# Substitutions in an antibody Fv against a DUF1830 protein

The target was a DUF1830 domain-containing protein from unclassified Leptolyngbyaceae.

Target sequence: MVIERITCYYANTSSQIQVIRIANVTDWYFERILFPGQRLMFEAPAEAQLEIYANAALINEILCGQLEVRSPETVASPLA

Starting Fv, with heavy (HC) and light (LC) chains each numbered sequentially: VH: EVQLVESGGGLVQPGGSLRLSCAASGFDLDGYRMHWVRQAPGKGLEWVASINSNTGRTYYADSVKGRFTISADTSKNTAYLQMNSLRAEDTAVYYCARDIRRGGLEYWGQGTLVTVSS VL: DIQMTQSPSSLSASVGDRVTITCRASQSISNALAWYQQKPGKAPKLLIYSADTLQSGVPSRFSGSRSGTDFTLTISSLQPEDFATYYCQQTYSIRPTFGQGTKVEIK

Backbone model:
Amino acid sequence: MVIERITCYYANTSSQIQVIRIANVTDWYFERILFPGQRLMFEAPAEAQLEIYANAALINEILCGQLEVRSPETVASPLA
Amino acid sequence: EVQLVESGGGLVQPGGSLRLSCAASGFDLDGYRMHWVRQAPGKGLEWVASINSNTGRTYYADSVKGRFTISADTSKNTAYLQMNSLRAEDTAVYYCARDIRRGGLEYWGQGTLVTVSS
Amino acid sequence: DIQMTQSPSSLSASVGDRVTITCRASQSISNALAWYQQKPGKAPKLLIYSADTLQSGVPSRFSGSRSGTDFTLTISSLQPEDFATYYCQQTYSIRPTFGQGTKVEIK
């Protein structure tokens, strides 16, 4: 079975430098530094969780499924 | 079918302790975030605690931090809420719930009543 | 914590009315907002997740929308079984807080 991948969007809307990473999916390696105001589109497995660190402390765990980029035609064009 | 069954509620005196259980069937806990949500009589819903079964991380509402402990035993497919130093304001129906990967609590147990009264 | 301000706290409506309930988040939560229905003596039931996506088995008269940090639940034509208390919840943060609820009563 092929693992579902989704396109995600995240923006650092805080005044702090953030490190974001995915650590809950075996063999999936993702880590980025986001300065205040930076935004990023990235691919992730559907089950991935995005950890958000500021000042070396974990401040959030966001389900990547909640970050999926929406397309006006996504509902009308199901997976083929 | 996914089911969650809470147990362990009852009457307890202030300062006492109680352990709630949430037995899961139809899925394995170790892939999900699990939550405890409570509702005082006649009041709204209040999030109490969460555990990320993937990472083992736990999170608590300020009103219970330091007194309550959420845990999971994946071999028994059961989540727990250990409640210590209970207060009258902890009186509520306690629900366990599982979120979905896009967020939201799709599955809830029936609730278990905890009454803290002298 | 992210505060969810839900309004109104209660409303009275007749069968067939269009009903709207709003929640405002104290900061951006993207689309990470769920709506629940709760009837007396029952566990809450998920109606809508991701702000506007209907949960399976939920009637199409329910809909959700977002404008910035303002979220709306709409019941297009109220039915007798829709008299209940409704809650919003932000699911964005590791501390997923609820609004205070809206009781919908028969007029």

All structures and binding effects described here came from computation, not measurement.

## Round 1: HC T55D, LC Y92W, LC S93T

Once these substitutions were introduced, predicted binding became far weaker, and the starting Fv remained the working design. LC Y92 had packed against target I62 and made a backbone hydrogen bond to target N60. HC T55 had grazed target E61, where an aspartate might be repelled, but no reliable complex emerged to check this.

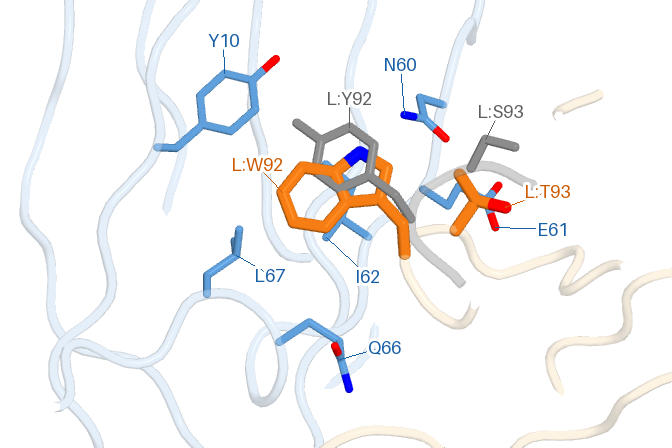
LC Y92W and S93T, with old side chains gray, new ones orange, and target residues including N60 and I62 blue. The close-ups each come from a single predicted structure, whose polar contacts are dashed; some don't hold up in repeat predictions, and the text doesn't count them.

## Round 2: HC Y59R, HC R102H

When the binder took on this pair, its modelled engagement was severely impaired. HC Y59 had hydrogen-bonded to target E61, while HC R102 had bonded to the target's G65 backbone and salt-bridged E68. A shorter, mostly neutral histidine would struggle to do both, although the variant could not be placed confidently.

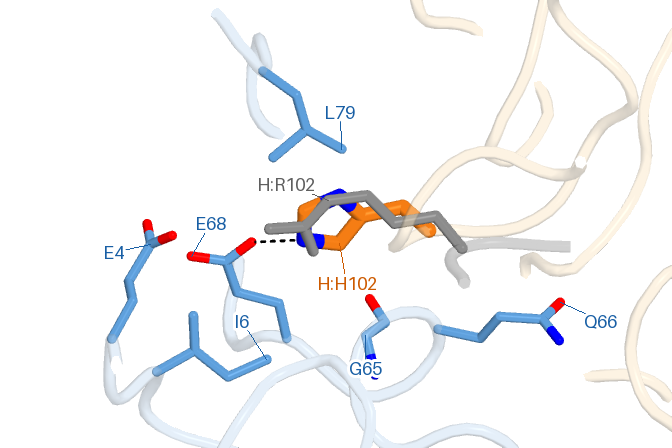
HC R102H beside target E4, G65 and E68.

## Round 3: HC R102T, LC S50D, LC S93N

This variant was expected to bind far worse, and its position on the target was uncertain. Threonine removed the charge that HC R102 had offered target E68, a plausible cost. However, LC S50 had made a backbone hydrogen bond to target R70 and LC S93 had brushed target N60, so either could share the blame.

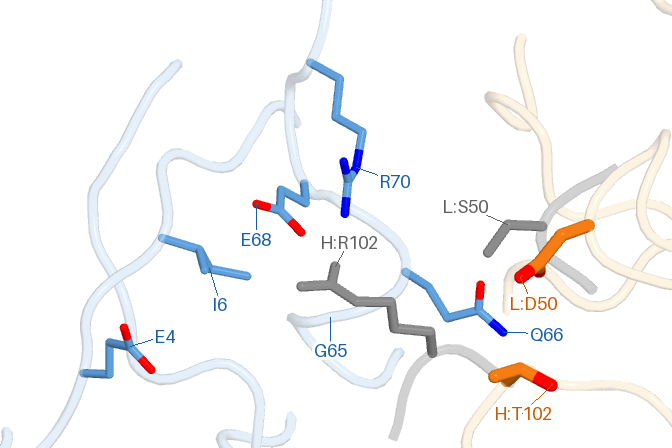
HC R102T and LC S50D near target G65, E68 and R70.

## Round 4: HC T55N, HC G103M, LC T91Y

With these installed, the Fv was predicted to be a far inferior binder. LC T91 had hydrogen-bonded to target Q66 through both backbone and side chain, and HC G103 lay beside the same glutamine. Two bulky replacements may have crowded this spot, though there was no dependable structure to inspect.

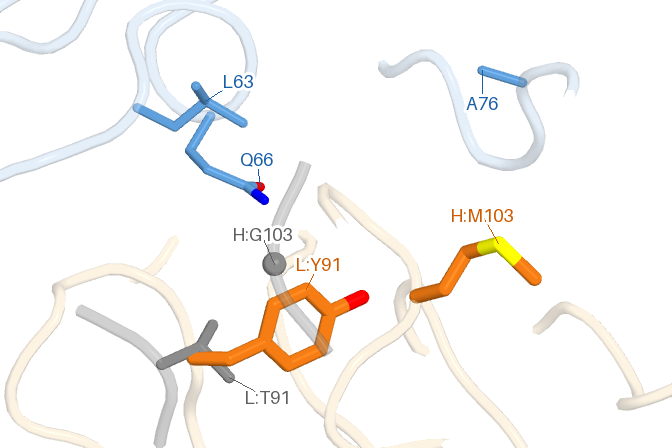
LC T91Y and HC G103M around target L63 and Q66.

## Round 5: HC R57T, HC R102V, LC Y92L

With these substitutions, the modelled binder held the target less firmly. HC T57 lost the arginine's salt bridges to target E51 and E61, and HC V102 lost the one to E68, making a backbone hydrogen bond to Q66 instead. LC L92 still rested against target I62 but no longer bonded to N60. Poorer charge pairing with these glutamates seemed a likely cause.

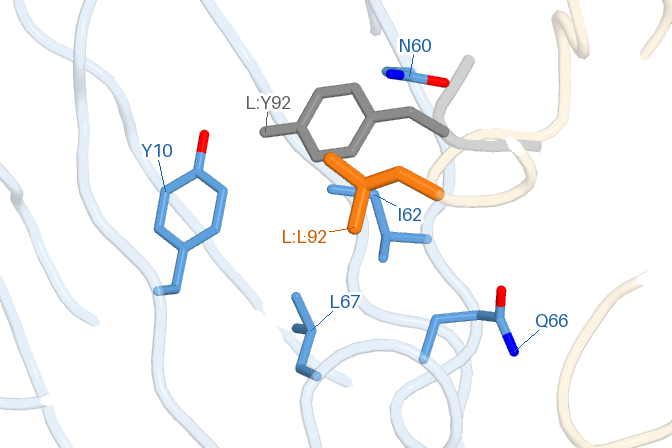
LC Y92L beside target N60 and I62.

## Round 6: HC N52Q, LC S30F, LC A32P

Once these were introduced, the Fv became a far weaker predicted binder, with no trustworthy placement. HC N52 had hydrogen-bonded to target Q49 and E61, a geometry that the longer glutamine might spoil. LC A32 had nestled against target Q66, and proline could have distorted its loop.

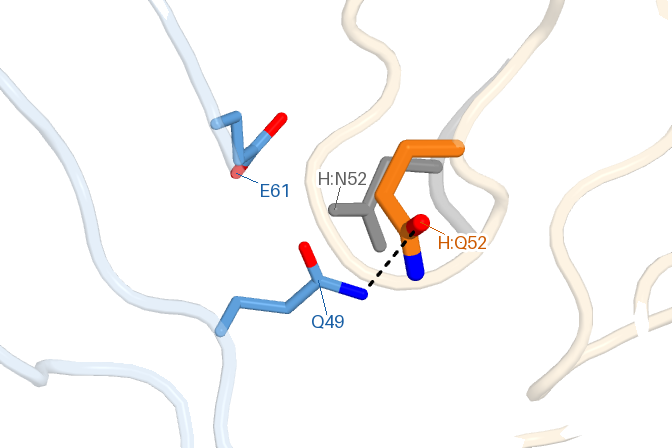
HC N52Q with target Q49 and E61.

## Round 7: HC N54I, LC T53R

When the binder took on this pair, its computed engagement was enhanced, and it became the working design. HC I54 packed against target N24, which the asparagine had only grazed. LC R53 lay against target R70 despite their like charges, where threonine had made no steady contact. HC R102 also gained a salt bridge to target E4. The added packing may have helped, but neither substitution was tested alone.

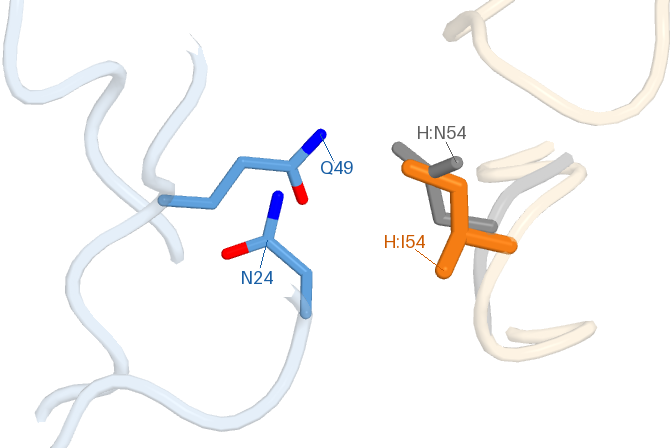
HC N54I next to target N24 and Q49.

## Round 8: LC T91I, LC S93R

This variant was computed to bind far worse than the working design. LC I91 still contacted target Q66, but both of the threonine's hydrogen bonds were gone, and HC R33 released the target's E61 backbone. LC R93, like the serine, hardly reached target N60. The simplest reading was that Q66 needed a small polar partner.

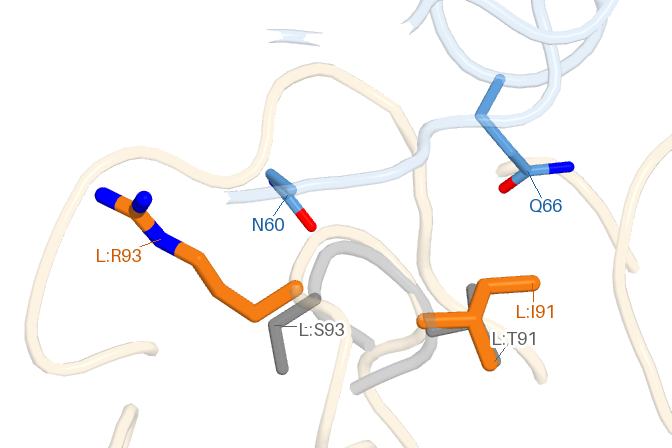
LC T91I and S93R with target N60 and Q66.

## Round 9: HC Y59G, LC S30N, LC Y92G

With these installed, the binder was expected to be far inferior. The glycines stripped away the HC Y59 hydroxyl that bonded to target E61 and the LC Y92 ring beside target I62. They may also have loosened their loops, but no convincing complex was obtained.

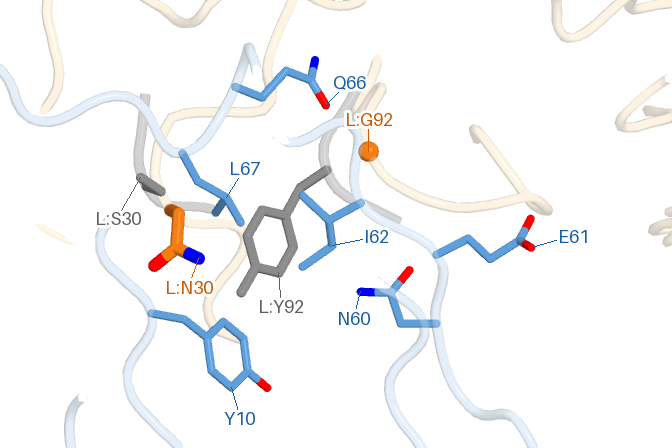
LC Y92G and S30N near target N60, I62 and Q66.

## Round 10: HC G103A, LC N31H

With this pair, the binder was predicted to hold on less firmly. Locally, both added contacts: HC A103 packed against target Q66, and LC H31 hydrogen-bonded to target R70 and the E68 backbone. But HC R33 lost its bond to the target's E61 backbone and HC R102 its packing against G65, suggesting that the gains disturbed the fit elsewhere.

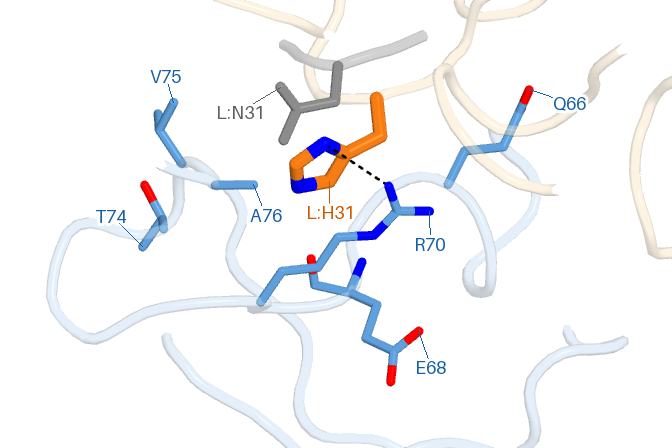
LC N31H among target Q66, E68 and R70.

## Round 11: HC R57K, LC S50E

Once these were introduced, computed binding became weaker. HC K57 kept the salt bridge to target E51 and the contacts with Y53 and L58, but missed E61; arginine's broad guanidinium was presumably better at spanning both glutamates. LC E50 retained its backbone bond to target R70. The salt bridge to target E4 also passed from HC R102 to HC R101, so the cause was not isolated.

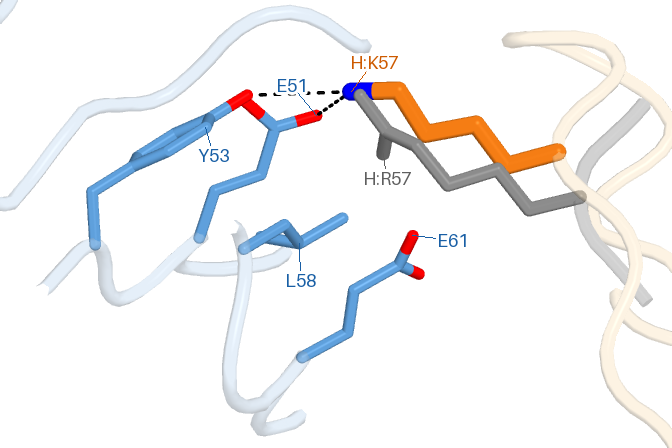
HC R57K facing target E51, Y53, L58 and E61.

## Round 12: HC R57S, LC N31L, LC R53E

When the binder took on these three, its predicted engagement was greatly impaired. LC E53 turned the like-charge contact with target R70 into a salt bridge, but this apparently could not offset the losses. HC S57 gave up the bridges to target E51 and E61, LC L31 lost the asparagine's packing against R70, and HC R102 let go of E4.

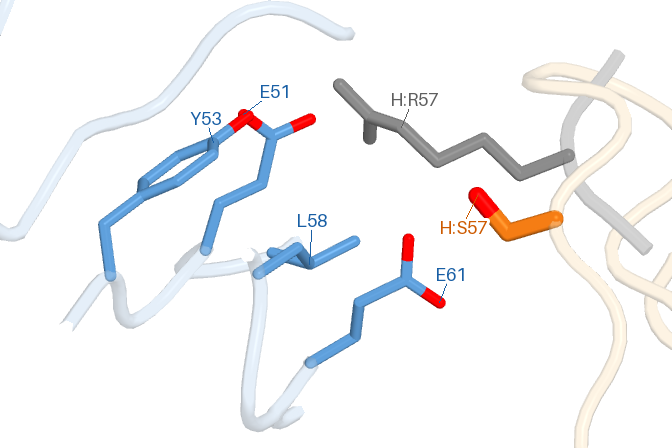
HC R57S opposite target E51, Y53, L58 and E61.

## Round 13: HC I100H, HC R101K, LC S28E

This variant was predicted to bind better, and it became the working design. The contacts did not explain why. HC H100 only brushed target L63, as isoleucine had; HC K101 exchanged packing against target E47 for glancing contacts with A46 and L63; and LC position 28 still had no steady partner.

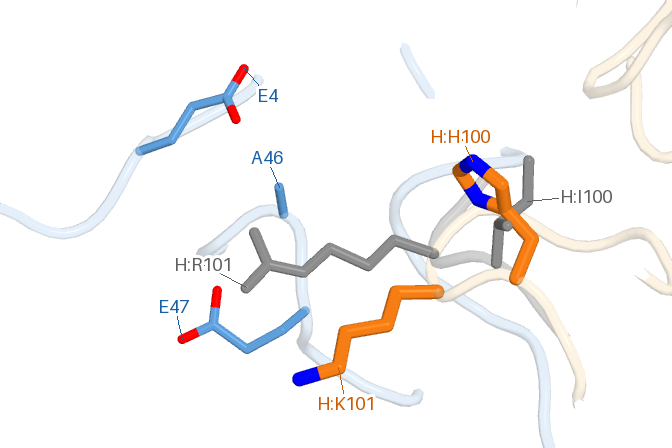
HC R101K and I100H near target E4, A46 and E47.

## Round 14: HC D99T, LC E28F, LC S30Q

With these installed, the Fv was predicted to be a superior binder and was carried forward as the working design. LC F28 now packed against target T13. LC Q30 bonded to the target's backbone at L67, where serine had used Q66, and packed against L67 too. The larger side chains plausibly extended the interface, while HC T99 remained marginal beside target L63.

Elsewhere, HC R33 and HC T55 gained hydrogen bonds to target Q49 and E61 respectively, and HC R57 lost its bond to Y53. No single substitution could be credited.

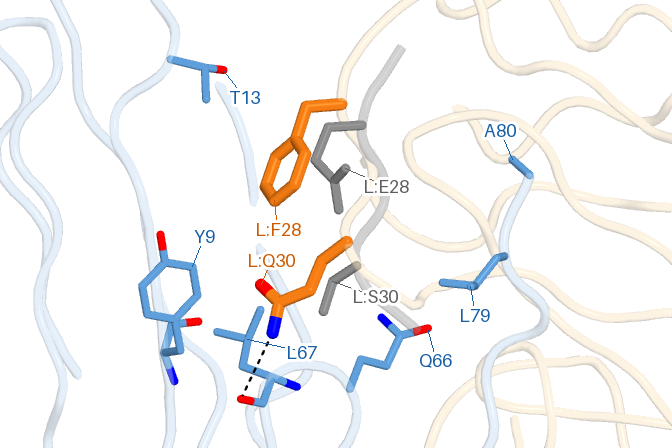
LC S30Q and E28F beside target T13, Q66 and L67.

## Round 15: HC R57Y, LC R53G

With this pair, the modelled binder held the target less firmly. HC Y57 kept the packing against target L58 and E61 but lost both salt bridges. Glycine removed LC R53's packing against target R70 and the bridge it had by then formed to E68. Packing alone apparently could not replace the missing charges.

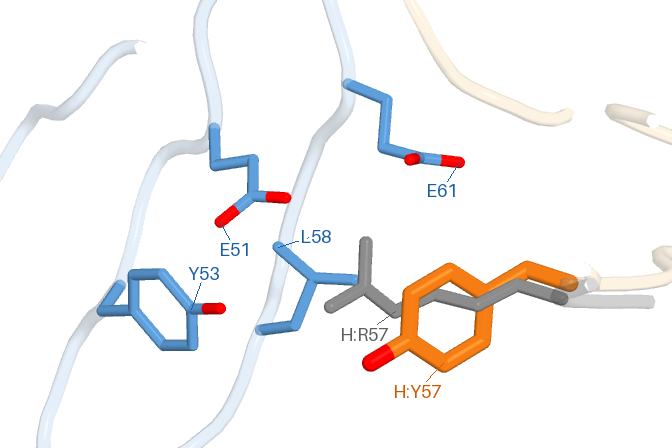
HC R57Y with target E51, Y53, L58 and E61.

## Round 16: HC R33K, HC I54D, LC A32G

Once these were introduced, the Fv became a weaker binder in the prediction. HC K33 salt-bridged target E61 but lost arginine's hydrogen bonds to Q49 and the E61 backbone, along with its packing against L63. HC D54 only grazed target N24, as isoleucine by then did, and LC G32 lost the packing against Q66. One new salt bridge seemed poor compensation.

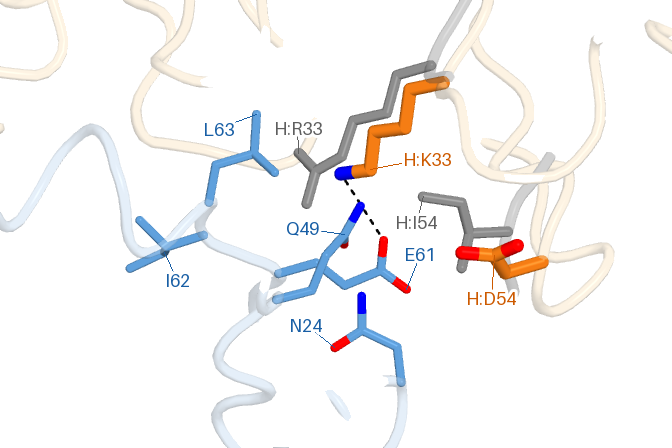
HC R33K and I54D near target N24, Q49, E61 and L63.

## Round 17: HC R57S, LC A51T, LC Q55E

When the binder took on these substitutions, its computed engagement was impaired. Neither LC position contacted the target steadily, before or after. HC S57 again abandoned the bridges to target E51 and E61, making it the likeliest culprit, although LC F28 also slipped off target T13.

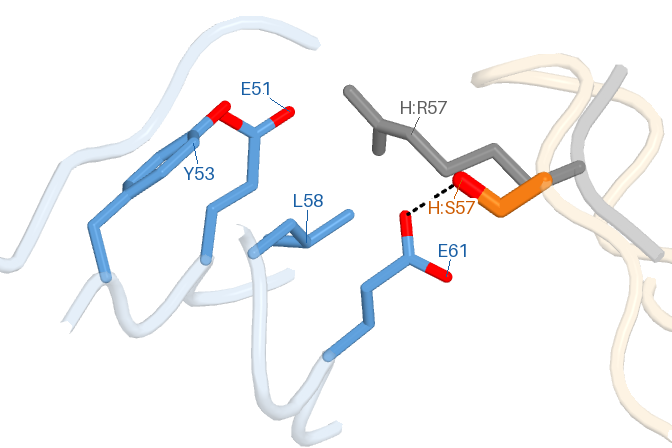
HC R57S alongside target E51, Y53, L58 and E61.

## The best design and what the target favored

The round 14 design was the best overall, with far better predicted binding than the start and a confidently modelled interface. It carried HC N54I, D99T, I100H and R101K, with LC S28F, S30Q and T53R.

Final sequence: VH: EVQLVESGGGLVQPGGSLRLSCAASGFDLDGYRMHWVRQAPGKGLEWVASINSITGRTYYADSVKGRFTISADTSKNTAYLQMNSLRAEDTAVYYCARTHKRGGLEYWGQGTLVTVSS VL: DIQMTQSPSSLSASVGDRVTITCRASQFIQNALAWYQQKPGKAPKLLIYSADRLQSGVPSRFSGSRSGTDFTLTISSLQPEDFATYYCQQTYSIRPTFGQGTKVEIK

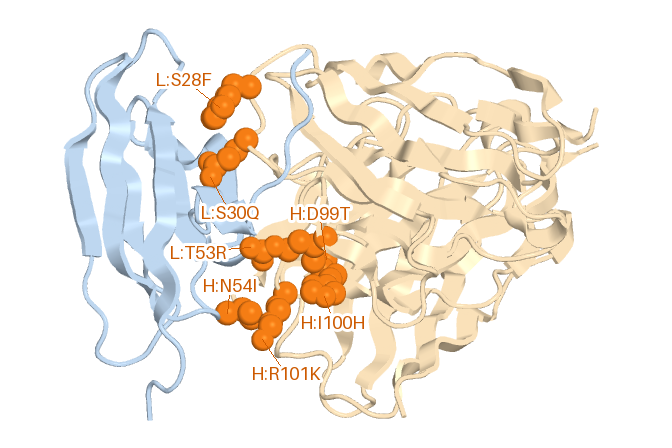
The final complex, with the target pale blue, the binder pale orange, and side chains changed from the start as orange spheres.

The predictions favored arginines facing the target's glutamates: HC R57 at E51 and E61, HC R102 at E4 and E68, and LC R53 at E68. They also favored keeping the hydrogen bonds from HC R33, N52 and Y59 to target E61, the LC Y92 and I94 contacts along target N60 to I62, and the LC D52 salt bridge to R70. Target Q66 appeared best served by small neighbors: LC T91 with its hydroxyl, LC A32 and HC G103.

Predicted gains came in groups of substitutions at lightly engaged positions, including hydrophobic side chains at HC 54 and LC 28 and longer polar ones at LC 30 and 53. The combinations to avoid were those that replaced HC R33, R57 or R102, altered the interface tyrosines, or added bulk at LC 91 or HC 103.